# Reshaping a minibinder against ferric uptake regulation protein

The starting design was a 91-residue minibinder that laid its first two helices against ferric uptake regulation protein. All structures and binding effects described here came from computation, and none was measured.

Target sequence: MSRQTTPIVQQLRDRGLRVTASRHAVLAWLVEHPHATVEQVHAGVSQQIGSISKQAVYDVLAACIDADLVQQIKPSGHPARFERRTGDNHHHLVCRSCGCIEDVDCVLGEKPCLTPGQDHGFEVDEAEVMFWGLCKSCRTHSPETPDEGV

Starting design: SPIDELLELLLIAIEEDADLDDIRAAFNMIAHYLNSRSDVRKVADFVRENKGKMSPEILKVAYEFAEQLGKSDDENHQELYRELKEILDSQ

The predicted pose of the binder on its target:
């Protein structure tokens, strides 16, 4: 049964997490809003359930990350982002300018999709790849080449 | 159905001594997704069947939820308001 068809109540129980309205609301909201910041999660969930503290949102996200229901993405110099895609060995493109994030599927479809040349005795179980560049929007606002833009 | 899973969530919250804010959150989600007369009947039946499990504090939250529905312009909210008032006012 795929994650998309499994009810959120069942997903929480399968992970041994207490089922709460705040956990359910955060998980449901993130299905529709990938790569969201805590501020975006807080604002969106507040619209559905009324008052919820930002600390409660942090606590829900932490519990769900520990349970492999949510993945955190921490691009250097940009706010942390959260998404529901876990366990599928996908990676991310990050725009250096605006911080937008796009998913990148692993070509191999296996975890880990990359193996280090030496493992130093580690049992390697995951490769996290972050590609940096400029998104399409930021590329259209980049300076012309120096020879053109003098 | 969104309402079926949300009613399961609400039952769990009632039975597991969830704090009142979590009970309010569950009710607010039900109001958010309420979309048909079938949904109204499901929620009303749930409250009728589970009223006896509700502490006085939870019953107060259920009354607050009903009053909130009564202030809404939504037709399904108004119908559920009328059903819940009848259920909760009965002793």
């Amino acid at each position: 049964m795929s994650r998309q068809t499994t009810p959120i109540v069942q997903q929480l129980r399968d992970r041994g997490l207490r089922v709460t309205a705040s956990r359910h609301a955060v998980l449901a909201w993130l299905v529709e809003h990938p790569h969201a910041t805590v501020e975006q999660v807080h604002a969106g969930v507040s619209q559905q359930i009324g008052s919820i503290s930002k600390q409660a949102v942090y606590d829900v996200l932490a519990a769900c990350i520990d349970a492999d229901l949510v993945q955190q993405i921490k691009p250097s110099g940009h706010p942390a982002r959260f998404e529901r895609r876990t366990g599928d060995n996908h990676h991310h493109l990050v725009c250096r300018s605006c911080g937008c994030i796009e998913d990148v599927d692993c070509v191999l479809g296996e975890k880990p999709c990359l193996t280090p040349g030496q493992d130093h005795g580690f049992e390697v179980d995951e490769a996290e790849v972050m590609f940096w560049g400029l998104c399409k929007s930021c590329r259209t606002h980049s300076p012309e080449t120096p020879d053109e833009g003098v | 159905s969104p309402i079926d899973e949300l009613l399961e969530l609400l039952l769990i919250a009632i039975e597991e001594d969830a704090d009142l804010d979590d009970i309010r959150a569950a009710f607010n989600m039900i109001a958010h997704y309420l979309n048909s007369r079938s949904d109204v009947r499901k929620v009303a039946d749930f409250v009728r069947e589970n009223k006896g499990k509700m502490s006085p504090e939870i019953l107060k939250v259920a009354y607050e939820f009903a009053e909130q529905l009564g202030k809404s312009d939504d037709e399904n909210h108004q119908e559920l308001y009328r059903e819940l008032k009848e259920i909760l006012d009965s002793q």

On binder helix 1, E5 hydrogen-bonded to the backbone of target I8 and V9, while E8, L9 and I12 covered target V9, R13, V19, T20, A21 and H24. On helix 2, D22 and N28 hydrogen-bonded to the backbone of target A21 and I49, respectively. Binder A25 and M29 also rested against I49, and H32 met target Q48.

Each step mutated the template, the best design up to that point, and was judged against it.

## Step 1: I12->A

With I12->A, the binder was predicted to underperform the template. Isoleucine, on helix 1, had leaned against target R13 and V19, whereas alanine made no lasting contact. Binder M29 picked up target H24, but this apparently could not replace the lost hydrophobic surface.

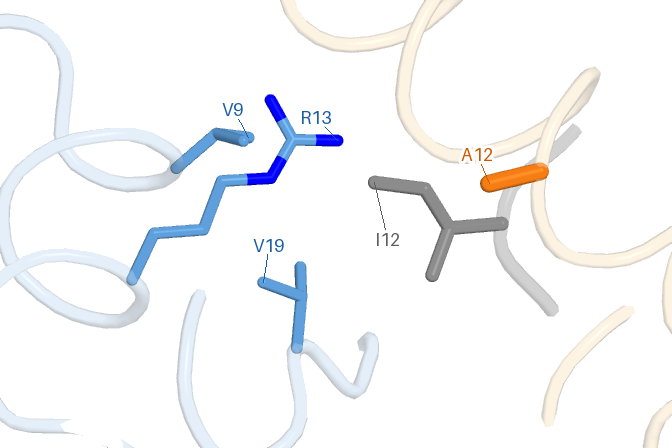
I12->A near target V9, R13 and V19, with the old side chain gray, the new one orange and target residues blue. Each close-up shows one of several predicted models, with close polar atoms joined by dashes; the text counts only contacts that most of the models share.

## Step 2: D22->S

When D22->S was introduced, predicted affinity fell sharply. Aspartate had sat against target T20 and A21 and hydrogen-bonded to the A21 backbone; with serine, the binder could not be placed reliably. A carboxylate suits the exposed backbone NH groups at the start of a helix, and the shorter, neutral serine was probably a poor substitute.

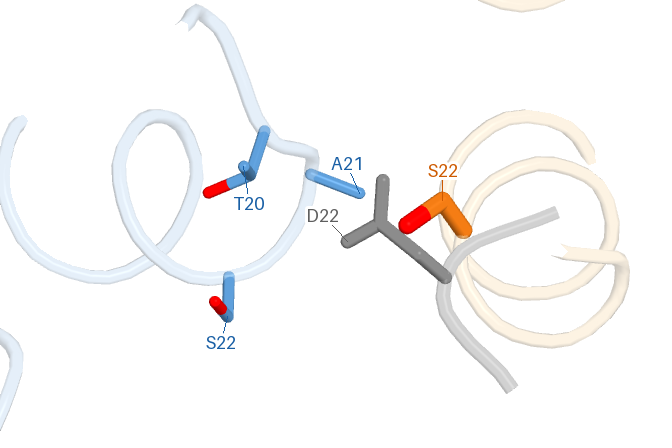
D22->S near target T20, A21 and S22.

## Step 3: E16->M

E16->M was expected to weaken binding greatly. The helix 1 glutamate had only grazed target R18, and methionine found no steady partner. So small a contact hardly explained the loss, but a negative charge near target R13 and R18 may have mattered.

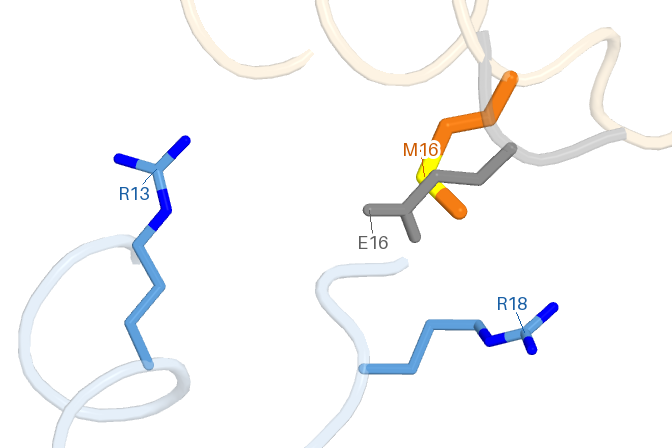
E16->M near target R13 and R18.

## Step 4: H32->Y

According to the prediction, the H32->Y variant bound better than the template. Tyrosine lay against target Q48, as histidine had, and neighboring binder Y33 now touched and hydrogen-bonded to Q48 too. The larger ring may have settled this part of helix 2 against the glutamine. The mutation was carried forward.

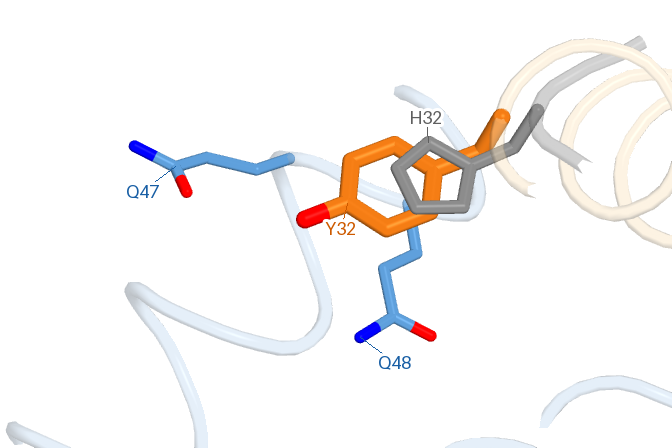
H32->Y near target Q47 and Q48.

## Step 5: E8->N

The E8->N variant's predicted affinity was roughly maintained. Glutamate had contacted target V9 and formed a salt bridge with R13, while asparagine merely brushed V9. Binder I12 shifted from V19 to V9, Y32 gained Q47, and E5 and L9 lost V9 and T20, respectively. The salt bridge seemed dispensable, but without a gain the template kept E8.

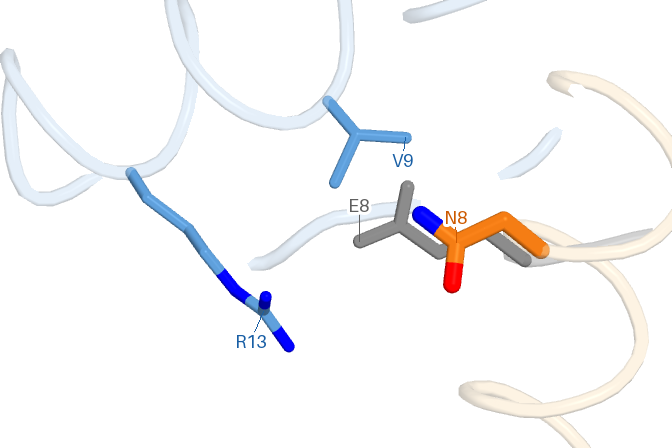
E8->N near target V9 and R13.

## Step 6: I12->A

Assessed on the Y32 template, I12->A again underperformed in the prediction. Isoleucine's contact with target V19 gave way to a faint touch on R13, and binder E5 and L9 lost V9 and T20, respectively. Removing the side chain's bulk seemed to loosen helix 1 more widely.

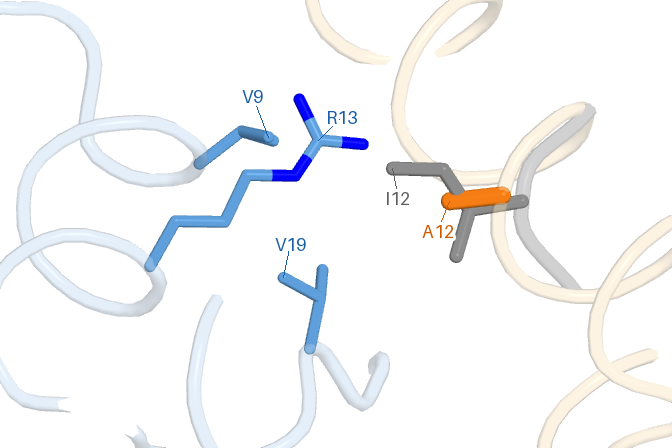
I12->A near target V9, R13 and V19.

## Step 7: D22->S

When D22->S went into this template, modelled affinity again dropped steeply. Serine only skimmed target A21, losing the backbone hydrogen bond and the T20 contact, and binder L9 also let go of T20. This supported reading aspartate as an anchor.

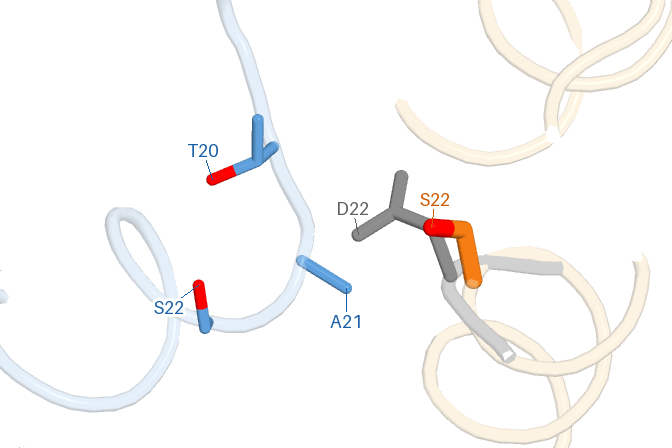
D22->S near target T20, A21 and S22.

## Step 8: I12->L

I12->L was expected to weaken binding. Leucine retained target V19 and added R13; elsewhere, binder Y32 gained Q47 and L9 lost T20. These contacts did not clearly explain the decline. Since alanine also fell short, the site may favor isoleucine's particular branched shape as well as its bulk.

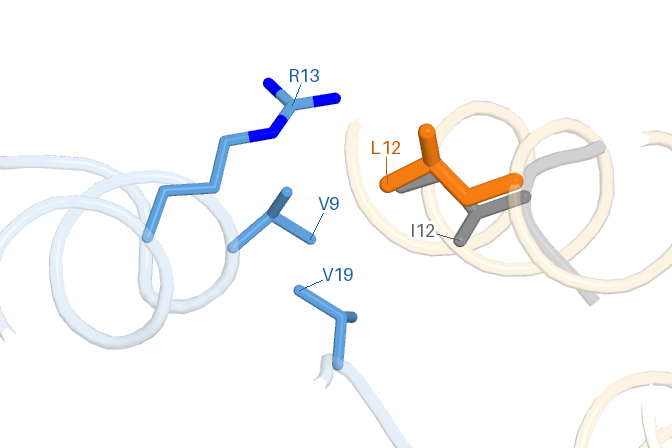
I12->L near target V9, R13 and V19.

## Step 9: E5->K

By the prediction, the E5->K variant bound far worse than the template. Glutamate had nestled among target P7, I8, V9 and H24, hydrogen-bonding to the I8 and V9 backbone and to H24. Lysine left no dependable binding arrangement. A long, positive side chain was probably unwelcome beside the backbone NH groups opening this target helix.

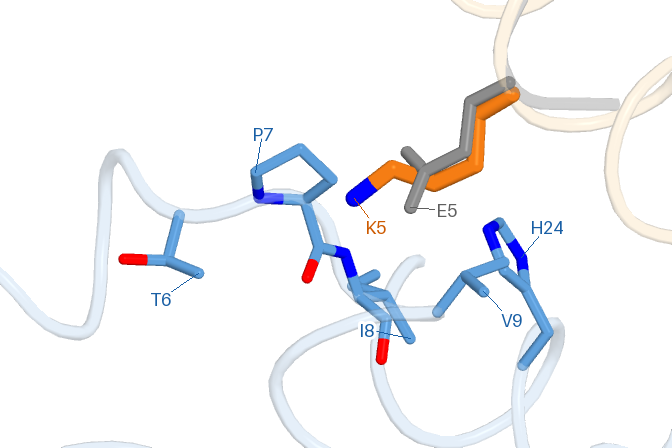
E5->K, laid onto the earlier design's pose, near target T6, P7, I8, V9 and H24.

## Step 10: Y33->H

The Y33->H variant's computed affinity increased. On helix 2, histidine preserved the hydrogen bond to target Q48 but gave up tyrosine's close packing there. The contacts left the gain unexplained, though a smaller ring may have made the bond more comfortably. H33 joined Y32 in the template.

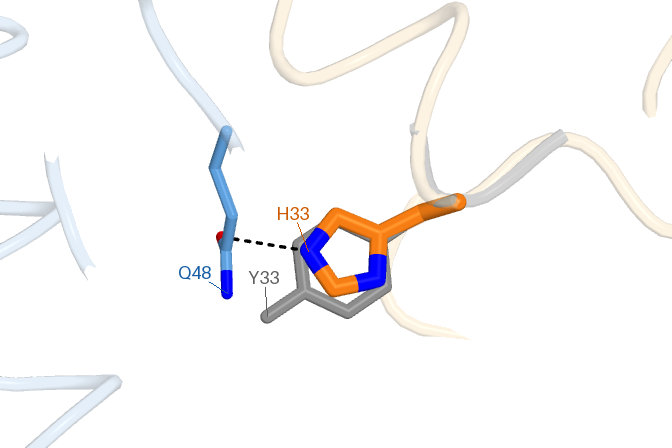
Y33->H near target Q48.

## Step 11: E16->D

With E16->D, the binder was predicted to perform much like the template. Aspartate lightly touched target R18, just as glutamate had. Set beside the methionine result, this suggested that charge mattered more than length. E16 stayed.

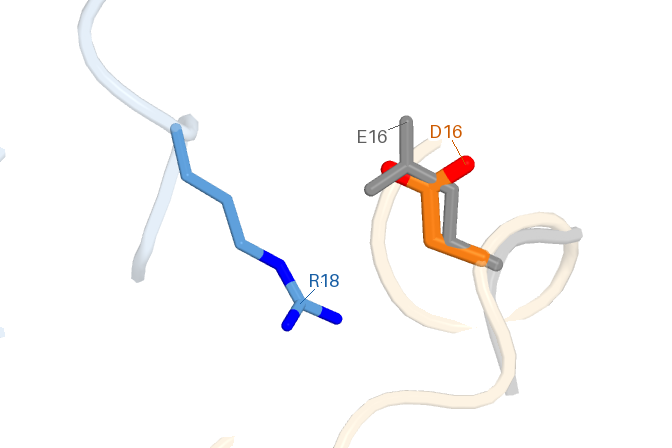
E16->D near target R18.

## Step 12: E5->D

When E5->D was introduced, predicted affinity held about level. Aspartate lost some packing against target I8 but kept the hydrogen bonds to the I8 and V9 backbone and to H24, which binder L6 now also contacted. The shorter acid apparently served equally well, and the template was unchanged.

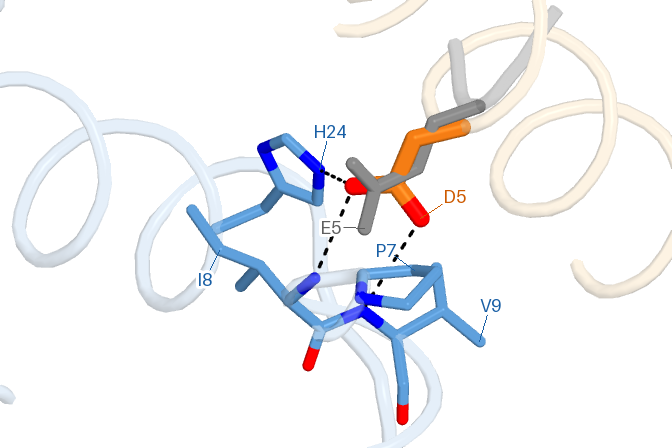
E5->D near target P7, I8, V9 and H24.

## Step 13: A13->L

A13->L was expected to strengthen binding. Alanine, on helix 1, had made no regular contact, whereas leucine just reached target V19 and A21. Binder L9 gained target V9, while E5 lost its hydrogen bond to the V9 backbone. Leucine may have extended the hydrophobic face and adjusted how the helix sat. It was carried forward.

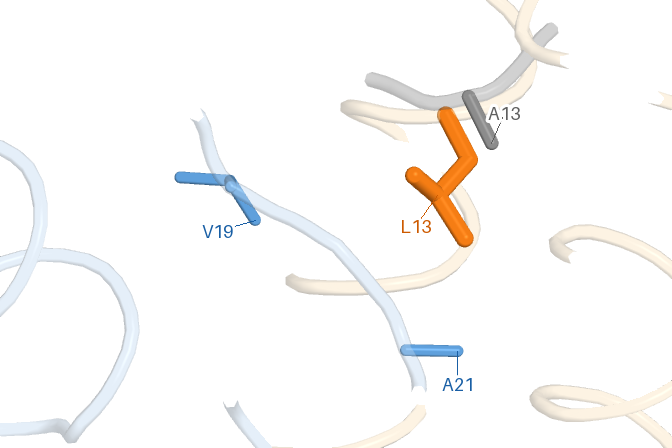
A13->L near target V19 and A21.

## Step 14: A25->G

According to the prediction, the A25->G variant bound much as the template did. The helix 2 alanine had rested on target I49, and glycine only grazed A21 and I49. The methyl group seemed to contribute little, but the template retained it.

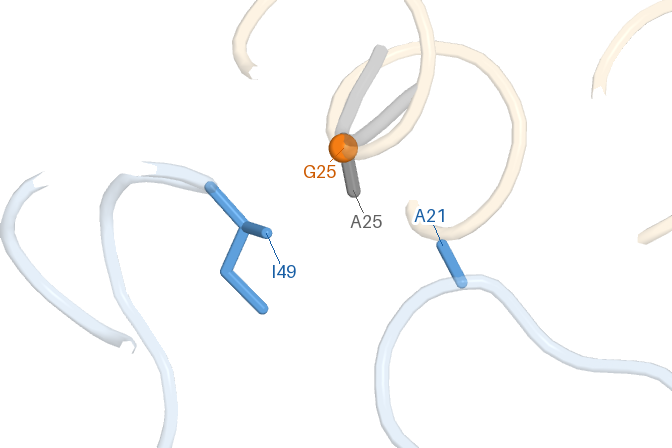
Binder A25->G near target A21 and I49.

## Step 15: E5->G

The E5->G variant's predicted affinity was about maintained. In this template, glutamate contacted only target P7; glycine faintly touched H24, and binder L9 lost V9. An acid was thus unnecessary here, suggesting that lysine had failed mainly through what it added. E5 remained.

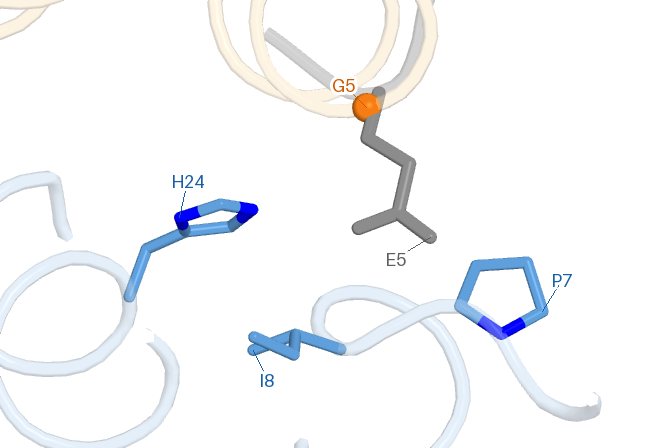
E5->G near target P7, I8 and H24.

## Step 16: E8->N

Assessed on the L13 template, E8->N again performed like its parent in the prediction. Asparagine loosened the contact with target V9, and binder L9 lost A21. Position 8 appeared tolerant of this exchange, and the mutation was not adopted.

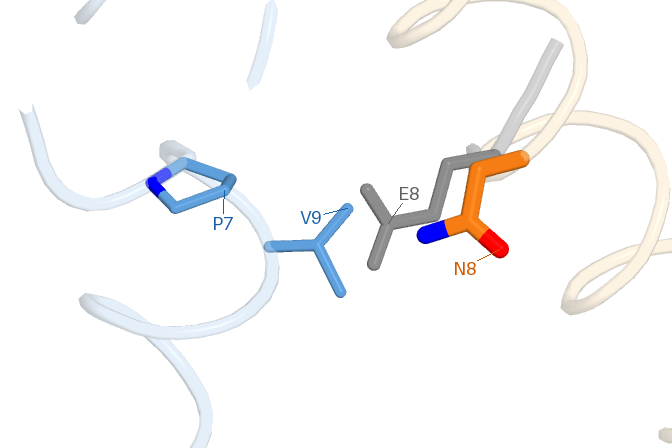
E8->N near target P7 and V9.

## The final design: A13->L + H32->Y + Y33->H

The best design overall came from step 13. It was predicted to bind far better than the starting design, with a confidently modelled interface.

Final design: SPIDELLELLLILIEEDADLDDIRAAFNMIAYHLNSRSDVRKVADFVRENKGKMSPEILKVAYEFAEQLGKSDDENHQELYRELKEILDSQ

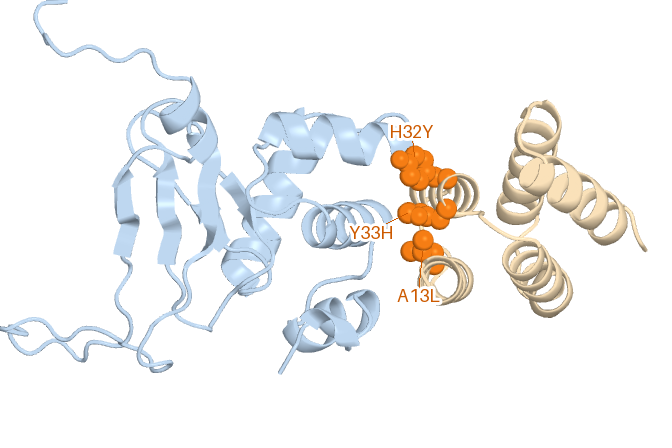
The whole final complex, with the target pale blue, the binder pale orange and side chains that differ from the start as orange spheres.

## What this target wants from a binder

On helix 1, the predictions favored a hydrophobic face of L9, I12 and L13 over target V9, V19 and A21. They also favored an acid at binder position 16, where E16 formed a salt bridge with target R13 in the final model.

On helix 2, they favored D22 hydrogen-bonded to the target A21 backbone, Y32 against target Q47 and Q48, and H33 hydrogen-bonded to Q48. Binder N28 and M29 contacted target I49 in both the starting and final models, although neither was varied.

Binder positions 5, 8 and 25 tolerated the smaller residues tried. The predictions argued against alanine or leucine at position 12, and most strongly against lysine at 5, methionine at 16 and serine at 22.